Reading the interface between a nanobody and sponge profilin

Our target is profilin, an actin-binding protein, from Heteroscleromorpha: MSISKKEKWQRYVDDALLKTEQVTMAAIHGLDGEAWATSDGFNVTTEQVAKLVTCITGDTTTLKKSGIKVGNRSYILLRDDPGRSVYGRKGADSGVCVVKTKRALLIGVYGVGVQPGNCNAVMEKMADYLIEHGL

Our starting binder is this nanobody: QVQLVESGGGLVRPGGSLRLSCAASGSISGFWLLGWYRQAPGKQRELVARIFGESITNYADSVKGRFTISRDNAKNAVYLQMNSLKPEDTAVYYCNALDLPGDLEDYWGQGTQVTVSS

The site is mostly helical. The target offers R11, Y12, D15, A16, K19 and T20 along one stretch, E21 and Q22 in the adjoining loop, and N118, V122, K125, M126 and Y129 near its C terminus. All three binder CDR loops reach this surface. We number each chain sequentially, without an antibody numbering scheme. Every structure and outcome here is computed rather than measured. Each variant is built on, and compared with, the best design so far, which we call the working design.

We begin in CDR2. The R50->S form of the binder is predicted to grip the target far less tightly. Arginine lies against target K19, hydrogen-bonds to its backbone and forms a salt bridge with E21. The much shorter serine only grazes target D15, and the binder sits differently. We keep R50.

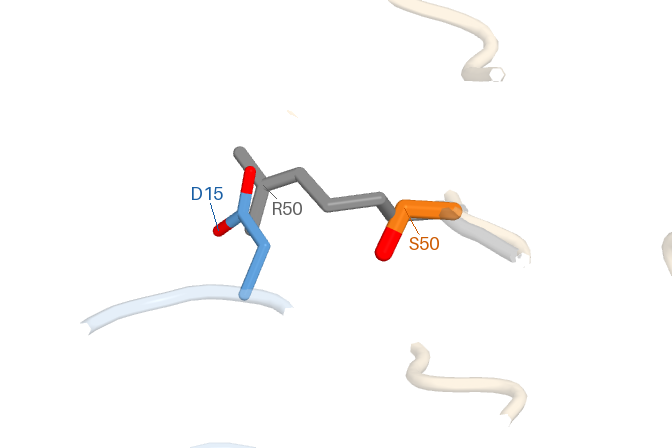
R50->S near target D15, with the old binder laid onto the new pose, the old side chain gray, the new one orange and the target blue. Each close-up shows one of several predicted models, with close polar atoms joined by dashes; a bond that most other predictions lack is treated as absent in the text.

Combining G53->H and I56->L in CDR2 with L104->D in CDR3 is predicted to render the binder far less potent at binding. Originally, G53 brushes target K125, I56 rests on target Q22 and N118, and L104 lies against target R11 and Y12. The variant has no reliable placement. Putting a charge where leucine packs may be costly, but we cannot separate the swaps, and we keep none.

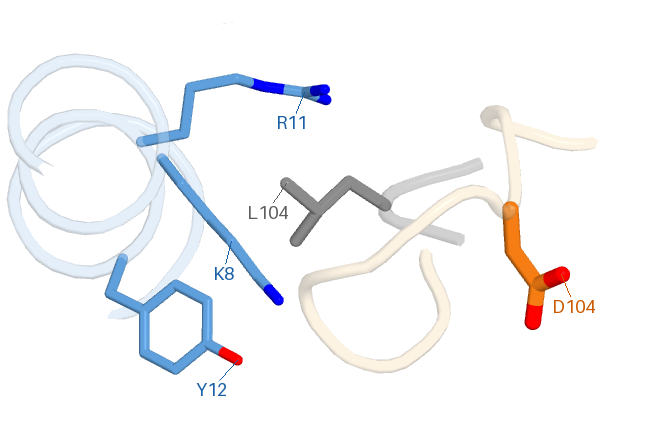
L104->D beside target K8, R11 and Y12, with the variant laid onto the earlier pose.

With F52->M, I56->E and P101->D, modelled engagement with the target fades sharply. These swaps remove a CDR2 ring that meets target T20, V122 and K125, and put acids where the binder meets target Q22, N118 and Y129. Lost nonpolar packing is a plausible cause, though there is no dependable structure to check. The working design stands.

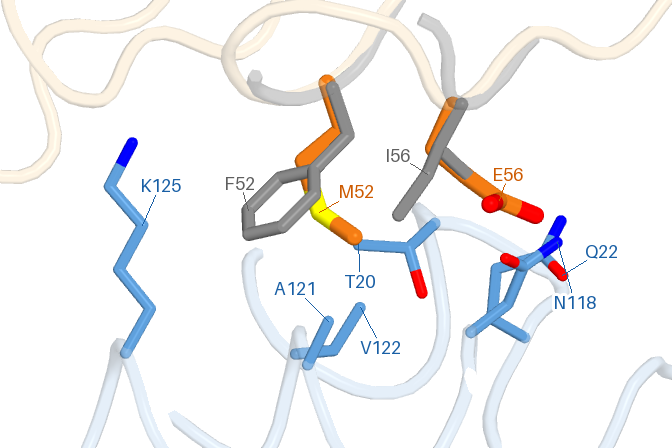
F52->M and I56->E on the earlier pose, near target T20, Q22, N118, V122 and K125.

In this binder, P101->R alone greatly reduces predicted binding. The CDR3 proline rests on target Y129 and restricts its own loop's backbone. Arginine may lose either benefit in this sequence context, but its pose is too uncertain to tell us. We set it aside.

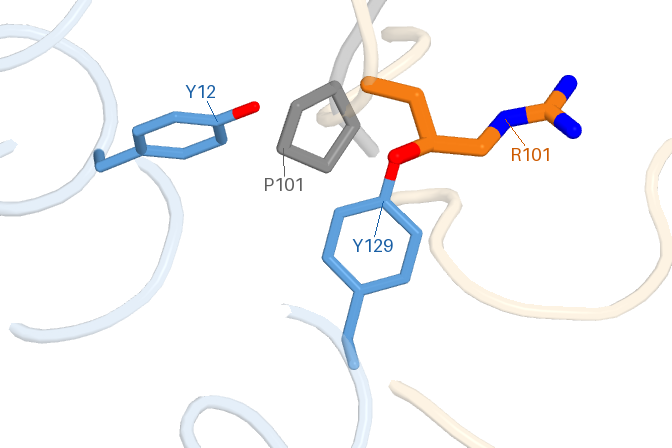
P101->R with target Y12 and Y129.

The P101->W form is predicted to grip the target more tightly. Tryptophan keeps the contact with target Y129 and also reaches H133, so its broad ring probably helps by covering more surface. This becomes the working design.

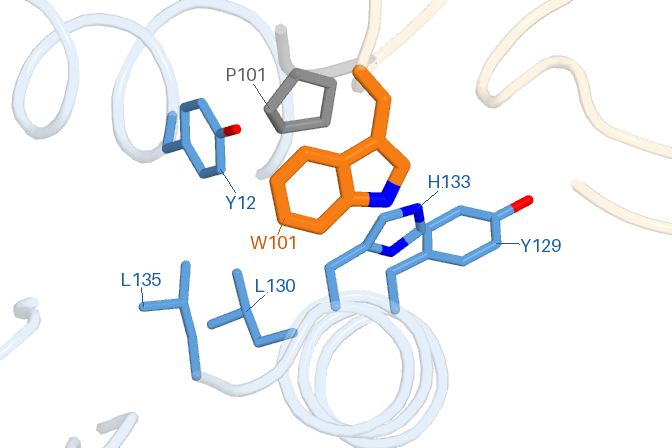
P101->W with target Y12, Y129, L130, H133 and L135.

L33->I, in CDR1, is expected to render the binder far less potent at binding. Leucine leans on target K19, whereas isoleucine only skims D15 and A16. Binder D103 also loses its backbone hydrogen bond to target R11. The two side chains are similarly greasy, which suggests that the position of the branch matters. Leucine stays.

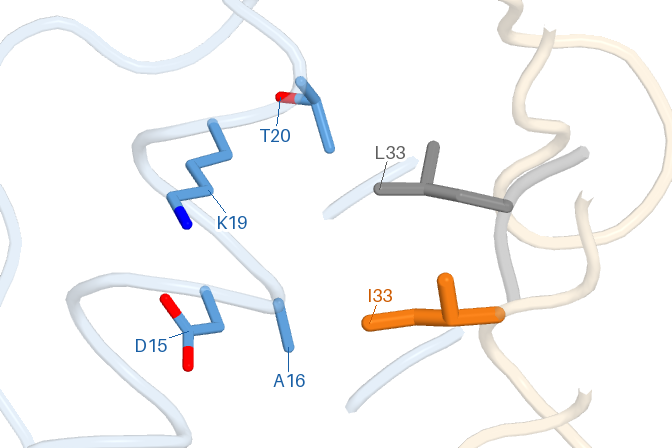
L33->I among target D15, A16, K19 and T20.

The R50->D variant's predicted engagement drops steeply, and no trustworthy pose emerges. A short acid replaces the long cation that pairs with target E21, so attraction may turn into repulsion. We discard it.

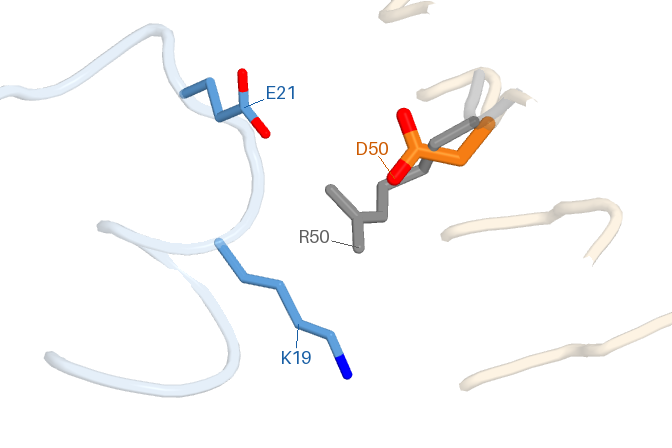
R50->D on the earlier pose, beside target K19 and E21.

Together, I56->V and N58->D in CDR2 and L98->N in CDR3 greatly reduce computed binding. Valine trims the side chain lying on target Q22 and N118, aspartate puts an acid beside target E21, and asparagine replaces a leucine that just reaches target D15. Charge repulsion could contribute, but the variant cannot be placed reliably. None carries forward.

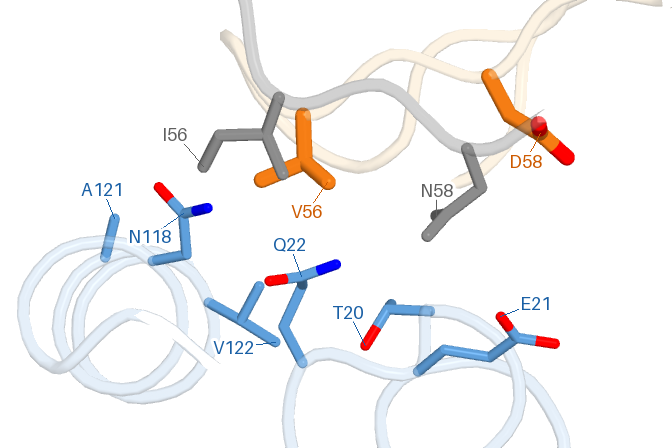
I56->V and N58->D near target T20, E21, Q22 and N118.

The form carrying F31->L, W101->R and L104->I is predicted to grip more tightly. Binder position 31, in CDR1, has no lasting contact before or after. R101 merely brushes target Y129, giving up tryptophan's packing, while I104 preserves the contacts with target R11 and Y12, including the backbone hydrogen bond to R11.

The gains appear elsewhere. Binder N58 hydrogen-bonds to target Q22, and binder L98 and L100 settle against target D15 and A16 respectively, although binder D103 loses its bond to target R11. Perhaps the loops seat differently. Notice that arginine at 101 fares badly in the starting sequence, so either context matters or the other swaps outweigh it. All three enter the working design, with no single one credited.

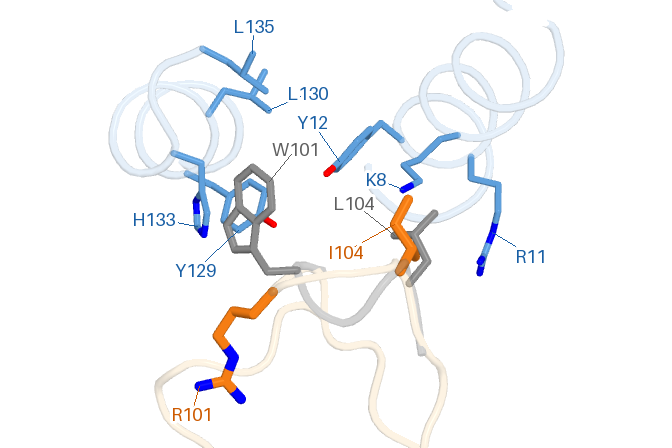
L104->I and W101->R with target K8, R11, Y12, Y129 and H133.

R50->K, I56->G and L100->E are predicted to render the binder far less potent at binding, leaving its placement unresolved. Lysine alters the partner of target E21, glycine removes the side chain on target Q22 and N118, and glutamate brings charge to a CDR3 position that lies against target Y12, A16 and Y129. Any of these could hurt, and we drop them all.

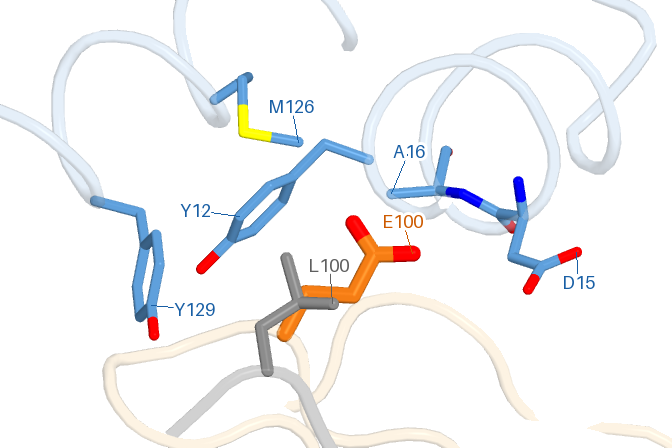
L100->E on the earlier pose, among target Y12, D15, A16, M126 and Y129.

With W32->M, L98->N and L100->F, computed engagement falls a long way. In CDR1, W32 fits against target A16, K125 and M126 and hydrogen-bonds to the A16 backbone. Methionine's side chain cannot donate that bond, and the other swaps change the polarity or bulk of two contacting leucines. Without a credible pose, the blame stays unassigned. The working design is unchanged.

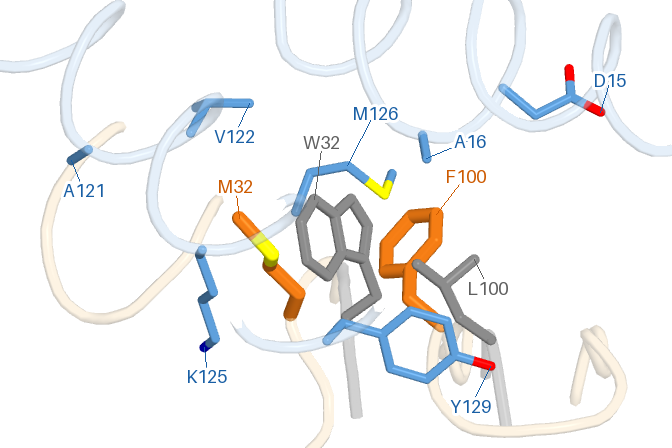
W32->M and L100->F on the earlier pose, near target A16, K125, M126 and Y129.

In this binder, R50->G greatly reduces predicted binding. Glycine has no side chain to offer target K19 or E21, which may be why no convincing arrangement appears. We keep arginine.

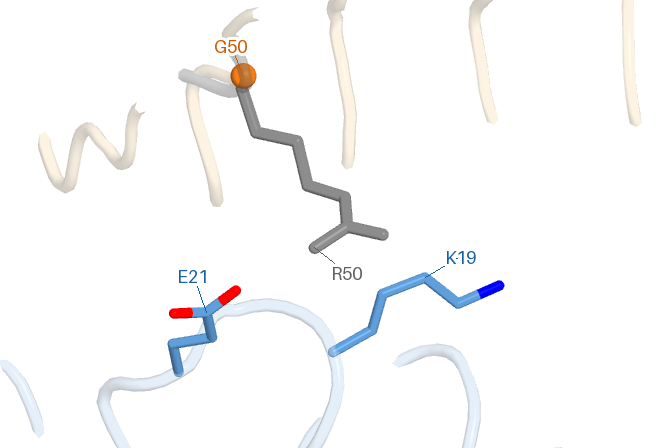
R50->G on the earlier pose, with target K19 and E21.

The R50->W form is modelled to grip far less tightly. Tryptophan does make contact, lying on target T20 and E21 and hydrogen-bonding to the T20 backbone, while binder N58 switches its hydrogen bond from target Q22 to E21. Apparently this cannot replace the salt bridge and the hold on target K19, and we reject the swap.

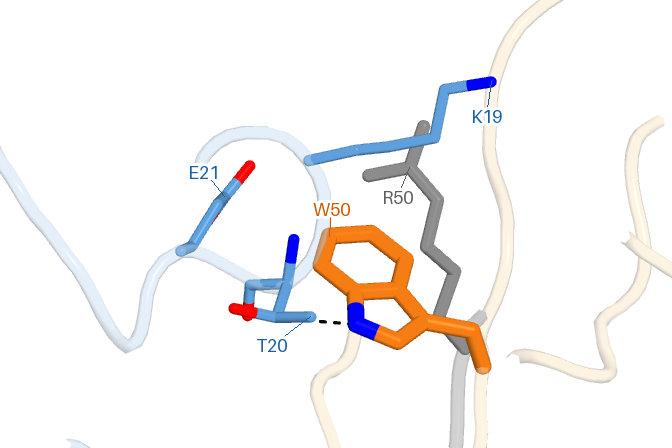
R50->W with target K19, T20 and E21.

R50->S, now made in the current working design, is predicted to render it far less potent at binding. This time no pose is dependable. The swaps gathered so far do not seem to compensate for losing arginine's contacts with target K19 and E21, so R50 remains.

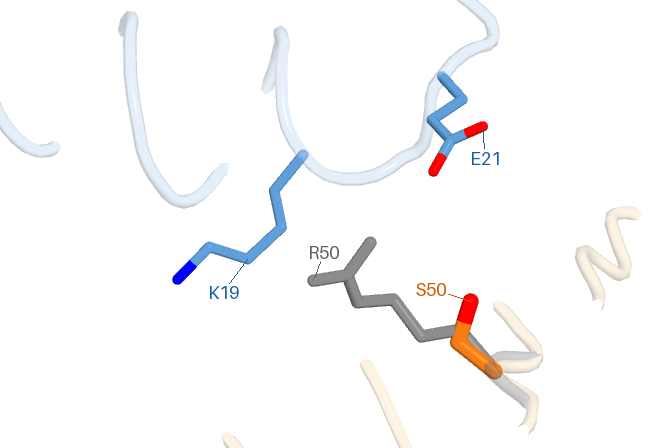
R50->S on the earlier pose, beside target K19 and E21.

The G30->S variant's predicted engagement intensifies. Neither residue at this CDR1 position touches the target consistently. Yet over in CDR3, G102 gains a backbone hydrogen bond to target K8, and binder I104 now rests against that lysine too. Serine may restrict CDR1 and influence the neighboring loop, but local contacts do not explain the gain. We carry S30 forward.

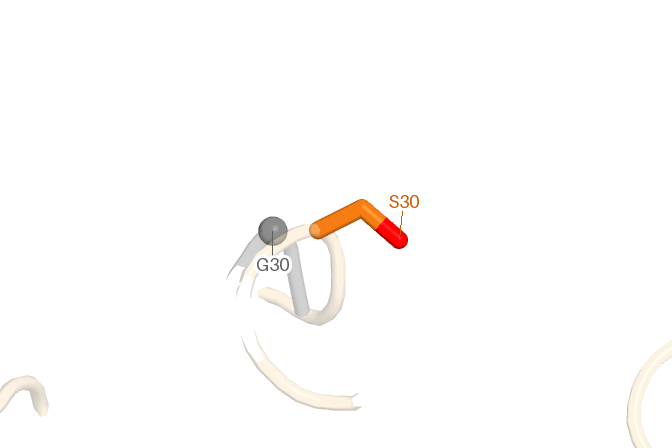
G30->S, with no target residue close enough to be drawn.

Together, R50->K, T57->V and I104->F greatly reduce modelled binding. Lysine retains the hydrogen bond to target K19 and the salt bridge with E21, but loses the packing on K19. Binder position 57, in CDR2, grazes target Q22 either way. Phenylalanine keeps target R11 and Y12 while trading K8 for D15.

Meanwhile, binder W32 loses its hydrogen bond to target A16 and its packing on A16 and K125. New contacts from binder L31 to target K125 and Y129, and from binder R101 to that tyrosine, seem a poor exchange. We cannot say which swap disturbs W32, and we keep none.

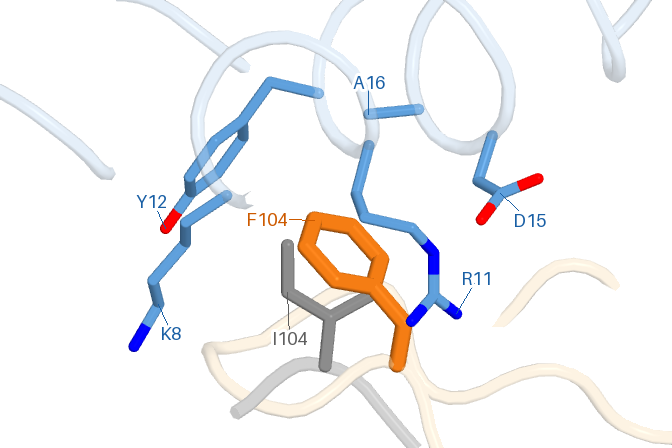
I104->F among target K8, R11, Y12, D15 and A16.

The F52->Y form is predicted to grip less tightly. The ring stays on target T20 and V122 but leaves K125. Binder R50 loses its salt bridge, and binder L100 loses its packing on target M126 and its backbone bond to Y129. Binder S30 gains a backbone bond to target Y129, and binder W32 gains contact with target V122 and Y129. The added hydroxyl seems to shift the interface at a net cost, so phenylalanine stays.

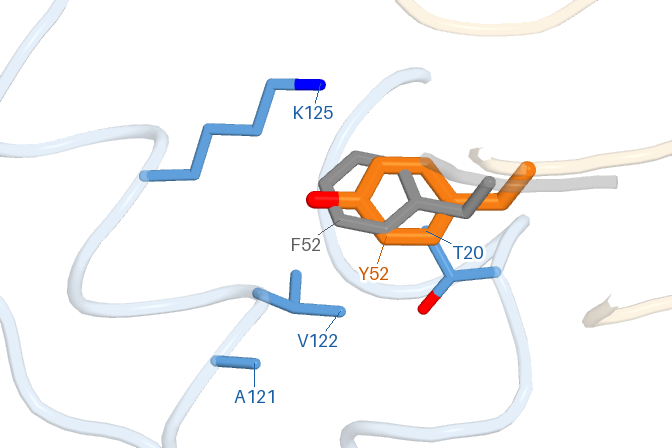
F52->Y with target T20, A121, V122 and K125.

The best design overall carries G30->S, F31->L, P101->R and L104->I. It is predicted to bind far better than the start, with a confidently modelled interface: QVQLVESGGGLVRPGGSLRLSCAASGSISSLWLLGWYRQAPGKQRELVARIFGESITNYADSVKGRFTISRDNAKNAVYLQMNSLKPEDTAVYYCNALDLRGDIEDYWGQGTQVTVSS

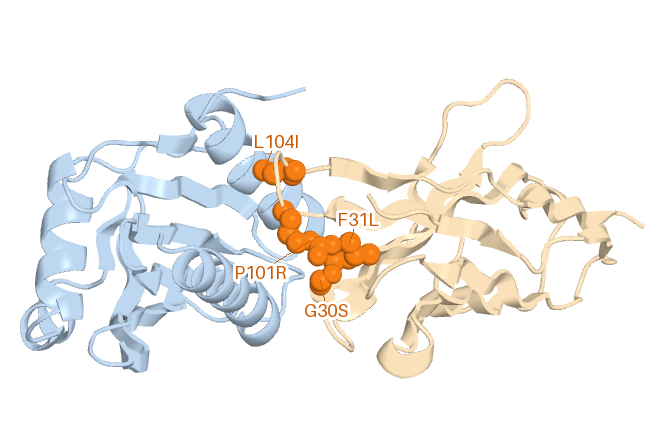
The final complex, with the target pale blue, the binder pale orange and side chains that differ from the start as orange spheres.

So what does this target want? The predictions favor arginine at binder position 50, combining reach, hydrogen bonding and positive charge at target K19 and E21. Around it they favor nonpolar side chains of particular shapes: binder W32 on target A16, K125 and M126, binder L33 on target K19 and T20, and binder F52 on target T20, V122 and K125. Binder I56 and N58 cover the target's E21 and Q22 loop, though their swaps are never tested alone.

In CDR3, the favored design lays aliphatic L98, L100 and I104 along the target helices, adds backbone hydrogen bonds to target K8, R11 and Y129, and pairs binder D106 with target R11. Serine is favored at binder position 30 despite lacking steady contact, and the choice at 101 may depend on the surrounding sequence. The predictions argue against replacing binder R50, moving the branch of L33 or adding a hydroxyl to F52, and, more tentatively, against disturbing W32 or putting acids where nonpolar side chains now pack.